Student: The target is a bacterial T9SS type A sorting domain-containing protein, or possibly one domain of it.

Target sequence: MKRLESYHLSQNYPNPFNPCTEISYHLPKPSFVTLKVYDVLGREMMTLVNEKKPAGTYKINLNALGLESGIYFYQLKTEDFTEKKKMILLK

Starting antibody Fv: VH: EVQLVESGGGLVQPGGSLRLSCAASGFNFKEYIMHWVRQAPGKGLEWVASIAPYRQKAYYADSVKGRFTISADTSKNTAYLQMNSLRAEDTAVYYCARTPPTPGLDYWGQGTLVTVSS VL: DIQMTQSPSSLSASVGDRVTITCRASQSILHFLAWYQQKPGKAPKLLIYSADERESGVPSRFSGSRSGTDFTLTISSLQPEDFATYYCQQSYGYSLTFGQGTKVEIK

Modelled complex:
């Protein structure tokens, strides 16, 4: 299996989702990672990752039982990388 | 330290009612989904109900719909299971458990026994 | 509802054996599968979440894997303390469903 040489945040799958989706990301080096979910107004809804992680590819299962249908954003943030993607919850 | 403590189990006659409590501590209660899972004597695990406390969104197994109500009081960090119209097949140890935003029932209480018998 | 078919229902094995327990989901559940260990008179304990992620404090001899809708728990070298009943559980969607359990007995 080949290692990615750069940070990567995948589009969640499935999308739209109801109520479960998976998010993948890749760290080319050890990083302190935050992965958070926001609504369209930028309000923080939940934190999926908030810790130091070694280099590698990671899979996060998101269960949105506590959220309402709508558009949300998830953001991966490290010291060297920030990326945000949109996801659509259809209950 | 995360703790979940069930209470309220006991002996009750068929058709009766009982209310279980699950007192939670050591974590931000609003951020977790709370669950009741039961286990009849000598049998496997059976999911009963779940609640997302922030939105008060509740979900039930078909076997208990219309008879059981799960609720949560975020000011007391406590989930409840109101059990009405109890039947012999509801006899079980009732566990409460939580799910973080990433799945898995990572903490369970010790369970409380409910016996439905004449 | 999503059905979880777990096999075998029981097995006997010796200390040091490799033990494999399987679950099959009736539909795709992605990686929304967990494994639990339960000893008599105790609450279940989470071993594996997200199909293949070991919970903190779980010995490395426990591992999980997924192939489509087939999921496997493996104990690479069975220890005396591994005598227990094991359950798989799906958490895809609005309901939770457990497999019927596998009782592991050590000879």
């Amino acid at each position: 299996m080949k290692r990615l040489e750069s940070y990567h945040l995948s589009q969640n799958y499935p999308n739209p989702f109801n109520p479960c989706t998976e998010i993948s990301y890749h760290l080319p080096k050890p990083s302190f990672v935050t992965l958070k979910v926001y609504d369209v107004l930028g309000r923080e809804m939940m934190t999926l990752v908030n810790e130091k992680k070694p280099a590698g590819t990671y899979k996060i299962n998101l269960n949105a039982l506590g959220l309402e249908s709508g558009i949300y954003f998830y953001q991966l943030k490290t010291e060297d990388f920030t990326e945000k993607k949109k996801m659509i919850l259809l209950k | 330290e995360v703790q979940l403590v069930e209470s309220g189990g006991g002996l009750v006659q068929p058709g009766g009612s009982l209310r279980l409590s699950c007192a939670a501590s050591g974590f931000n209660f609003k951020e977790y989904i709370m669950h009741w899972v039961r286990q009849a004597p000598g049998k496997g695990l059976e999911w009963v109900a779940s609640i997302a406390p922030y939105r008060q969104k509740a979900y039930y197994a078909d076997s208990v719909k219309g008879r059981f109500t799960i609720s949560a009081d975020t000011s007391k960090n406590t989930a409840y299971l109101q059990m009405n119209s109890l039947r012999a097949e509801d006899t079980a140890v009732y566990y409460c458990a939580r799910t973080p935003p990433t799945p898995g029932l990572d903490y369970w209480g010790q369970g409380t026994l409910v016996t439905v018998s004449s | 509802d999503i059905q979880m078919t777990q096999s075998p229902s029981s097995l006997s094995a010796s200390v040091g054996d490799r033990v494999t327990i399987t679950c099959r989901a009736s539909q795709s559940i992605l990686h929304f599968l967990a494994w639990y260990q339960q000893k008599p008179g105790k609450a279940p304990k989470l071993l594996i979440y997200s199909a293949d992620e070991r919970e903190s404090g779980v010995p490395s001899r426990f591992s999980g894997s997924r192939s489509g809708t087939d999921f496997t728990l493996t104990i690479s070298s069975l220890q005396p303390e591994d005598f227990a009943t094991y359950y798989c559980q799906q958490s895809y969607g609005y309901s939770l469903t457990f497999g019927q359990g596998t009782k592991v007995e050590i000879k």

What site does the antibody face?

Tutor: A patch of target strands, including C20 to E22 and K59 to N63, bordered by loop residues such as N18, P19, L65 and K91. All structures and outcomes here are computed predictions, not measurements. HC and LC mark the antibody's heavy and light chains, each numbered sequentially, and residues without a chain label are the target's.

Student: Is LC H31S good or bad for binding?

Tutor: Good, by prediction, and it becomes the baseline for the next swap. In CDR-L1, histidine rests against E22 and K59. Serine gives up that packing but keeps the hydrogen bonds to E22 and N61 and adds a side-chain bond to N61, while the LC G93 backbone bonds to N63. A small polar residue seems to fit these strands better.

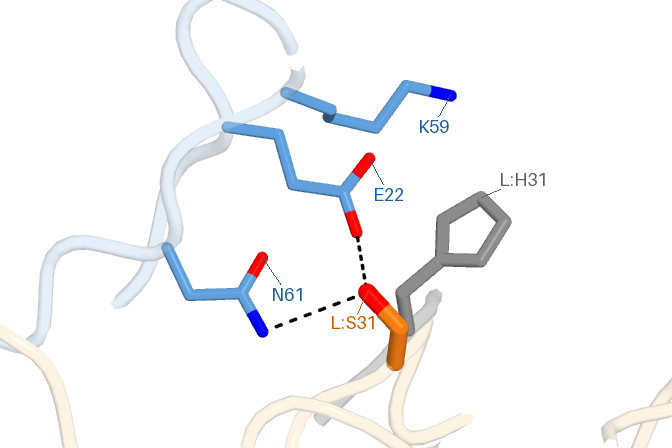
LC H31S, with the old side chain gray, the new one orange, and target residues E22, K59 and N61 blue. Throughout, dashed lines are the polar contacts of just the one model drawn; the text goes by what most predictions agree on, which may be fewer bonds.

Student: True or false: LC S91Q with LC Y94T makes a weaker binder.

Tutor: True, it is predicted to be weaker, so the baseline stays. In CDR-L3, glutamine preserves serine's backbone bond to N63. LC Y94 hydrogen-bonds to N18 and lies against N18, P19, L65 and K91, whereas threonine reaches only L65. That loss is the likelier cause, though the pair cannot prove it.

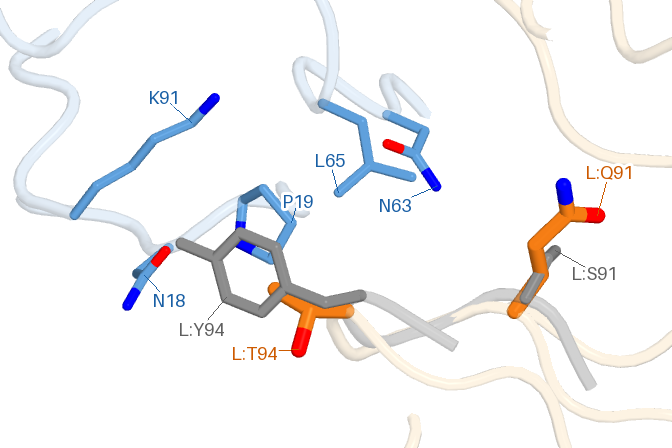
LC Y94T and LC S91Q with N18, P19, N63, L65 and K91.

Student: Is LC S31N with LC R54L enhancing, neutral or detrimental for affinity?

Tutor: Strongly detrimental, as modelled. Asparagine keeps a bond to N61 but loses serine's backbone bonds and its hold on E22. HC R55 also loses its salt bridge to E68. LC position 54, in CDR-L2, has no lasting target contact either way, but could matter indirectly.

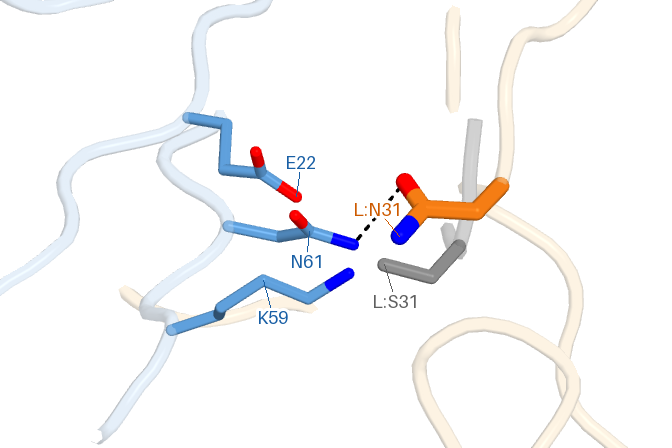
LC S31N beside E22, K59 and N61.

Student: Would LC F32Y with LC G93R be worth keeping?

Tutor: No, predicted binding declines sharply. LC F32 in CDR-L1 covers C20, T21 and N61 to N63, and the backbone of LC G93 in CDR-L3 bonds to N63. Added bulk may crowd either spot, but this design cannot be placed reliably, so its contacts are unknown.

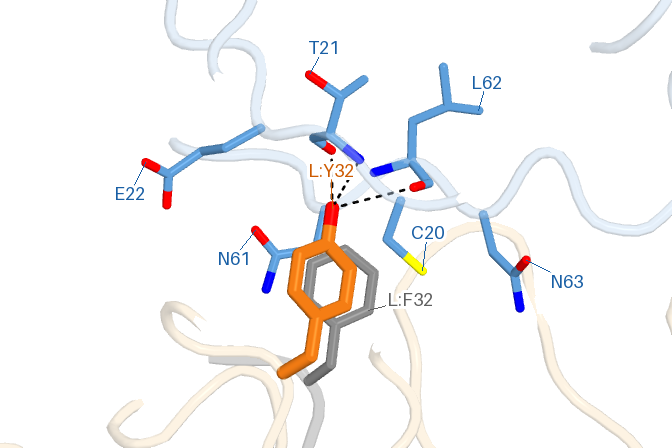
LC F32Y among C20, T21, N61, L62 and N63.

Student: How would binding shift with HC A52V?

Tutor: It is expected to stay about level, so alanine remains. This CDR-H2 alanine only grazes L65 and G66. Valine sits more fully against them, but HC R55 loses its salt bridge to E68, perhaps cancelling the gain.

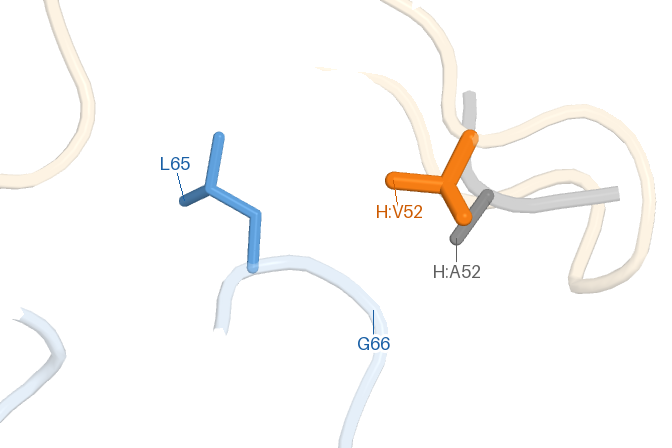
HC A52V next to L65 and G66.

Student: Good or bad for binding: HC Y59F with HC T102R?

Tutor: Bad, the predictions say. In CDR-H2, phenylalanine still leans on L65 but lacks the hydroxyl that bonds to its backbone. In CDR-H3, threonine skims L48, I60 and N61, and arginine only N61. The missing bond is a plausible cause, but neither swap is tried alone.

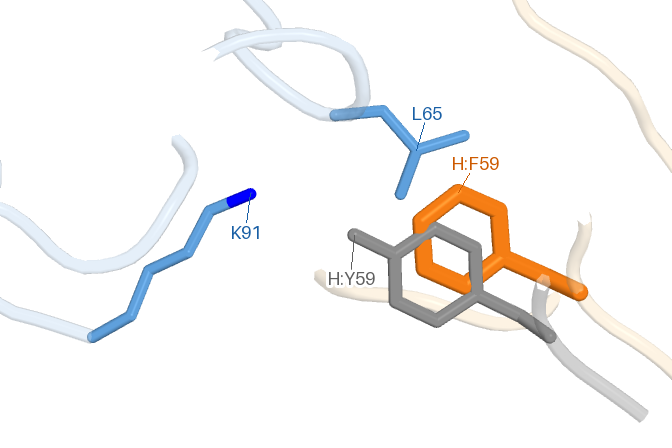
HC Y59F with L65 and K91.

Student: True or false: HC A52P with LC S31N weakens binding.

Tutor: True, and the computed drop is large. Proline settles against G66 but leaves L65. Asparagine bonds to E22 and N61 through its side chain, yet serine's backbone bonds vanish, along with the LC L30 contact to E22 and the LC G93 bond to N63. The light chain may be seated less well.

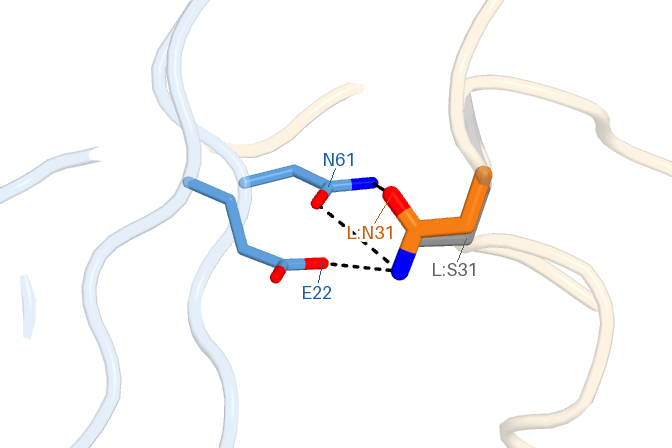
LC S31N facing E22 and N61.

Student: How would you classify HC P101N: enhancing, neutral or detrimental?

Tutor: Neutral for predicted affinity, and it is not adopted. Both residues contact M46 from CDR-H3, and asparagine adds a hydrogen bond to the T47 backbone. Meanwhile HC K57 replaces HC R55 as the salt-bridge partner of E68. A new hydrogen bond may only repay the cost of shedding water.

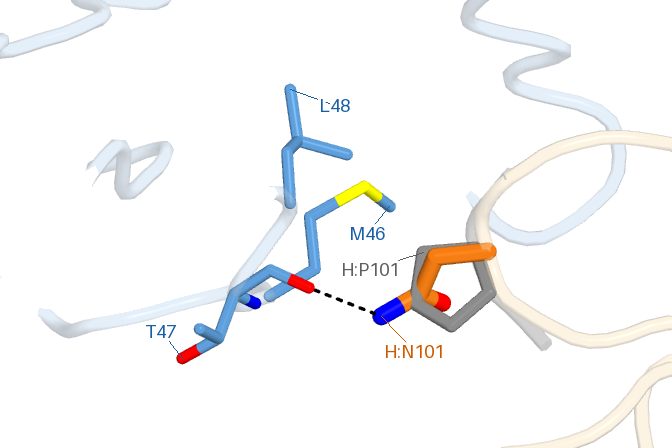
HC P101N near M46, T47 and L48.

Student: If LC F32G and LC Y94K were adopted, would they be worth keeping?

Tutor: No, modelled binding falls steeply. No dependable arrangement of the complex emerges, so the new contacts are unknown. The swaps remove the ring over the strands and the ring beside P19 and L65, which probably costs much of the packing.

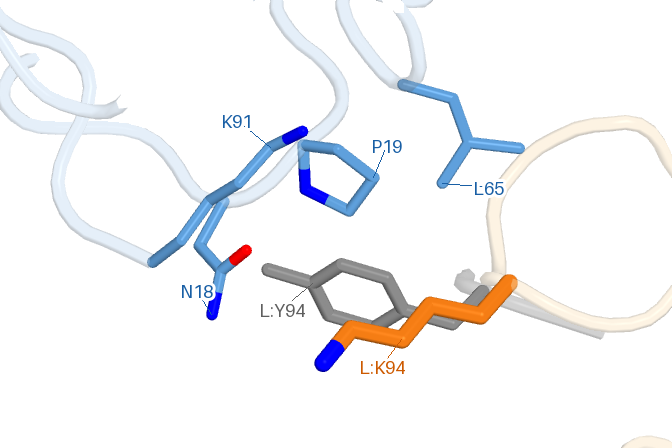
LC Y94K with N18, P19, L65 and K91.

Student: What happens to binding with LC S50T and LC Y94W?

Tutor: It is predicted to weaken greatly. In CDR-L2, threonine touches K59 and N61 but loses serine's hydrogen bond to N61. Tryptophan meets the same residues as tyrosine, without the bond to N18. Bulk apparently cannot replace well-placed hydroxyls, though each swap's share is unclear.

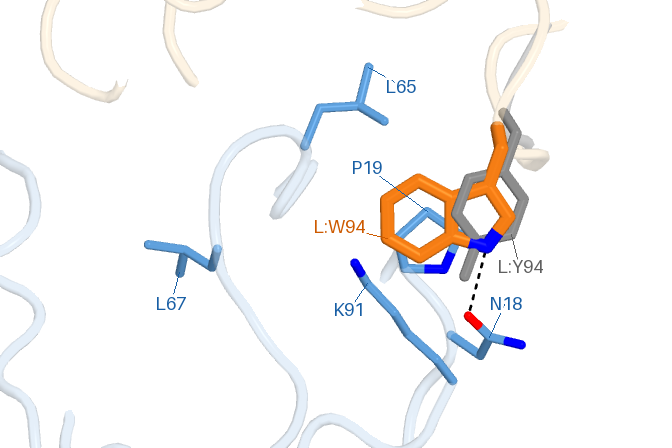
LC Y94W amid N18, P19, L65, L67 and K91.

Student: Is HC P53V good or bad for binding?

Tutor: Neither, by prediction, so the baseline stands. Neither residue makes sustained target contact from this CDR-H2 position. HC R55 lets go of E68, which suggests that salt bridge is dispensable.

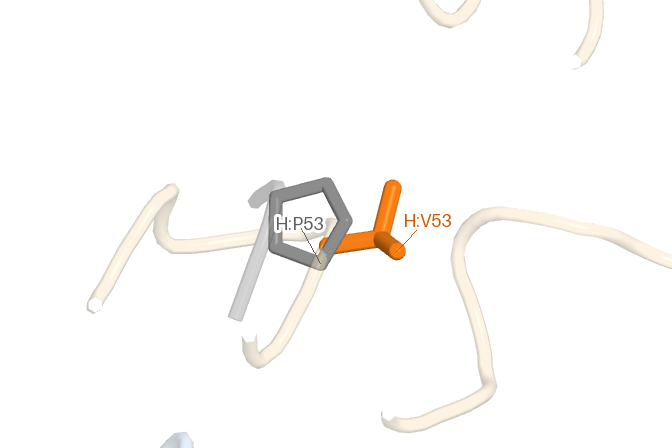
HC P53V, with no target residue close enough to draw.

Student: True or false: HC R55H with LC Y94T gives a weaker binder.

Tutor: True, far weaker as computed. In CDR-H2, histidine trades arginine's salt bridge to E68 for contact with G66 and a bond to its backbone. Threonine again keeps only L65 of tyrosine's partners, and LC G93 loses its bond to N63. The G66 contact evidently does not compensate.

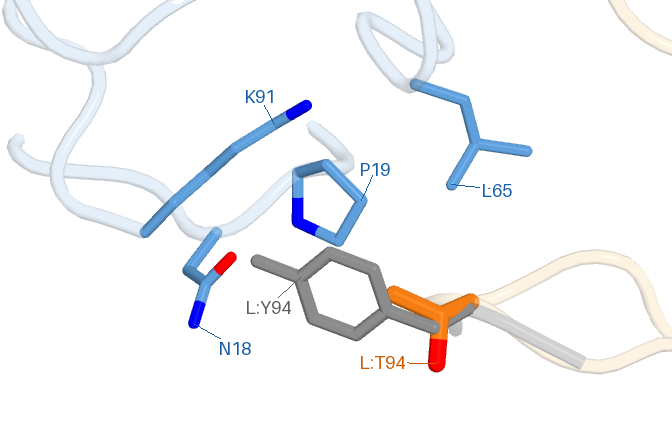
LC Y94T beside N18, P19, L65 and K91.

Student: Enhancing, neutral or detrimental: LC L30H with LC Y94I?

Tutor: Severely detrimental to predicted affinity. The pair replaces the CDR-L1 leucine that rests on E22 and the tyrosine that bonds to N18. The resulting complex is too uncertain for contacts to explain the drop.

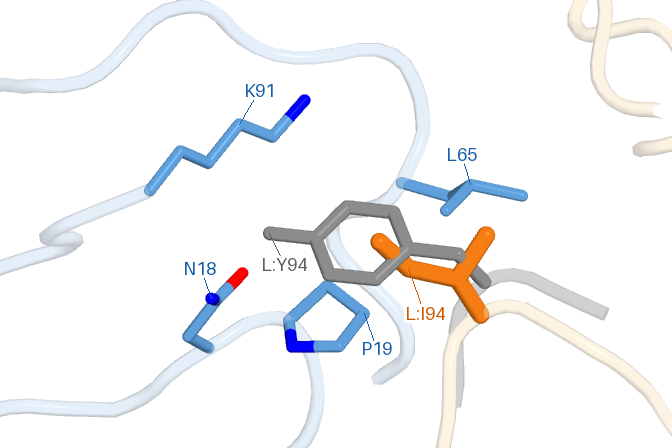
LC Y94I with N18, P19, L65 and K91.

Student: Would LC S31N alone be worth keeping?

Tutor: No, computed binding declines. Asparagine bonds to E22 and N61, but the backbone bond to E22 goes, as does the LC L30 contact there. Every design with this asparagine loses that backbone bond, so it may hold the loop less snugly than serine.

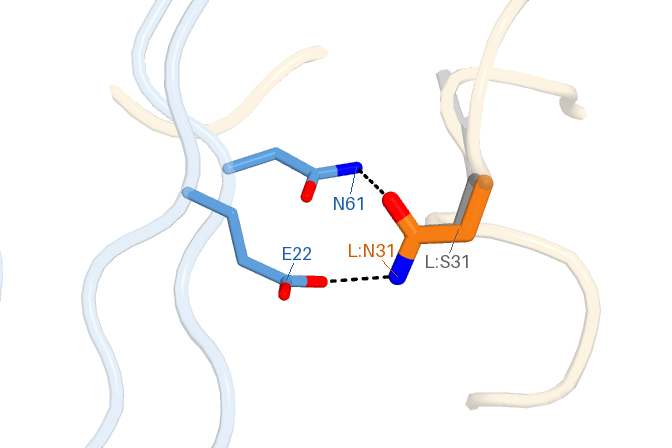
LC S31N next to E22 and N61.

Student: How would binding shift with LC Y94I alone?

Tutor: It is expected to weaken greatly. Isoleucine retains P19 and L65 but loses N18 and K91, and LC S91 loses its backbone bond to N63. This isolates the position: a hydrophobic side chain seems insufficient without tyrosine's reach and hydroxyl.

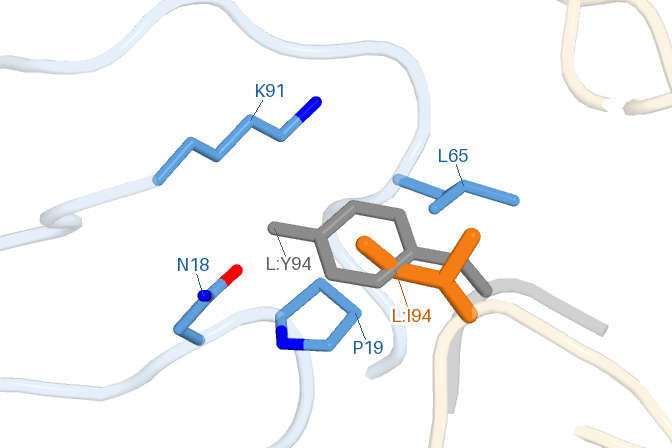
LC Y94I facing N18, P19, L65 and K91.

Student: Good or bad for binding: HC I33V with HC T99S?

Tutor: Good, as modelled, and both join LC H31S in the baseline. In CDR-H1, valine only brushes L65, where isoleucine made fuller contact. HC position 99 in CDR-H3 has no stable target contact before or after. Nearby, however, HC T102 now meets N61 and bonds to its backbone, and HC P103 reaches N63, although LC S31 loses its side-chain bonds to E22 and N61. The smaller residues may let CDR-H3 settle closer, but neither can be credited alone.

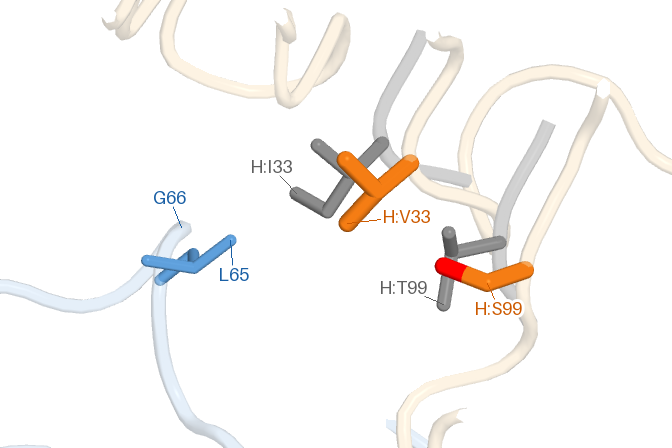
HC I33V and HC T99S with L65 and G66.

Student: True or false: HC A52V weakens binding on this baseline.

Tutor: False; predicted binding barely shifts, and alanine stays. Alanine just grazes G66, while valine presses against L65 and G66, and LC S31 regains its side-chain bonds to E22 and N61. The contacts do not explain why these additions bring no benefit.

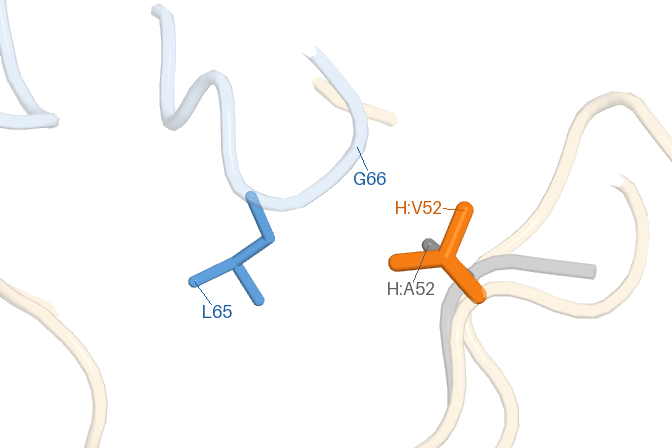
HC A52V beside L65 and G66.

Student: Which design is best overall?

Tutor: The one carrying LC H31S, HC I33V and HC T99S. It is predicted to bind far better than the start, with a confidently modelled interface.

Final sequence: VH: EVQLVESGGGLVQPGGSLRLSCAASGFNFKEYVMHWVRQAPGKGLEWVASIAPYRQKAYYADSVKGRFTISADTSKNTAYLQMNSLRAEDTAVYYCARSPPTPGLDYWGQGTLVTVSS VL: DIQMTQSPSSLSASVGDRVTITCRASQSILSFLAWYQQKPGKAPKLLIYSADERESGVPSRFSGSRSGTDFTLTISSLQPEDFATYYCQQSYGYSLTFGQGTKVEIK

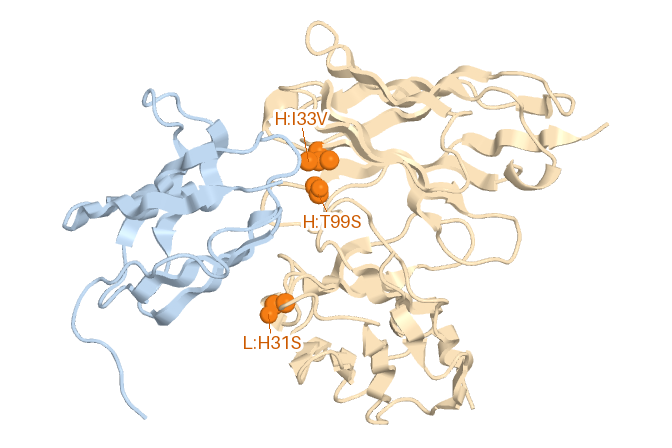
The final complex, with the target pale blue, the binder pale orange, and side chains that differ from the start as orange spheres.

Student: What does this target want from a binder?

Tutor: The predictions favor tyrosine at LC 94, spanning N18, P19, L65 and K91, and a small serine at LC 31, with its backbone bonded to E22 and N61. Single swaps support both. With evidence only from pairs, they also favor keeping the LC F32 ring over the strands, LC L30 against E22, LC G93 beside N63, and the hydroxyls of LC S50 and HC Y59 toward N61 and the L65 backbone. The smaller HC V33 and HC S99 are favored together, with CDR-H3 lying against N61 and N63.

They argue against replacing LC Y94, putting asparagine or histidine at LC 31, or trading those hydroxyl bonds for bulk. Extra contact at HC 52 or HC 101 brings no clear predicted gain.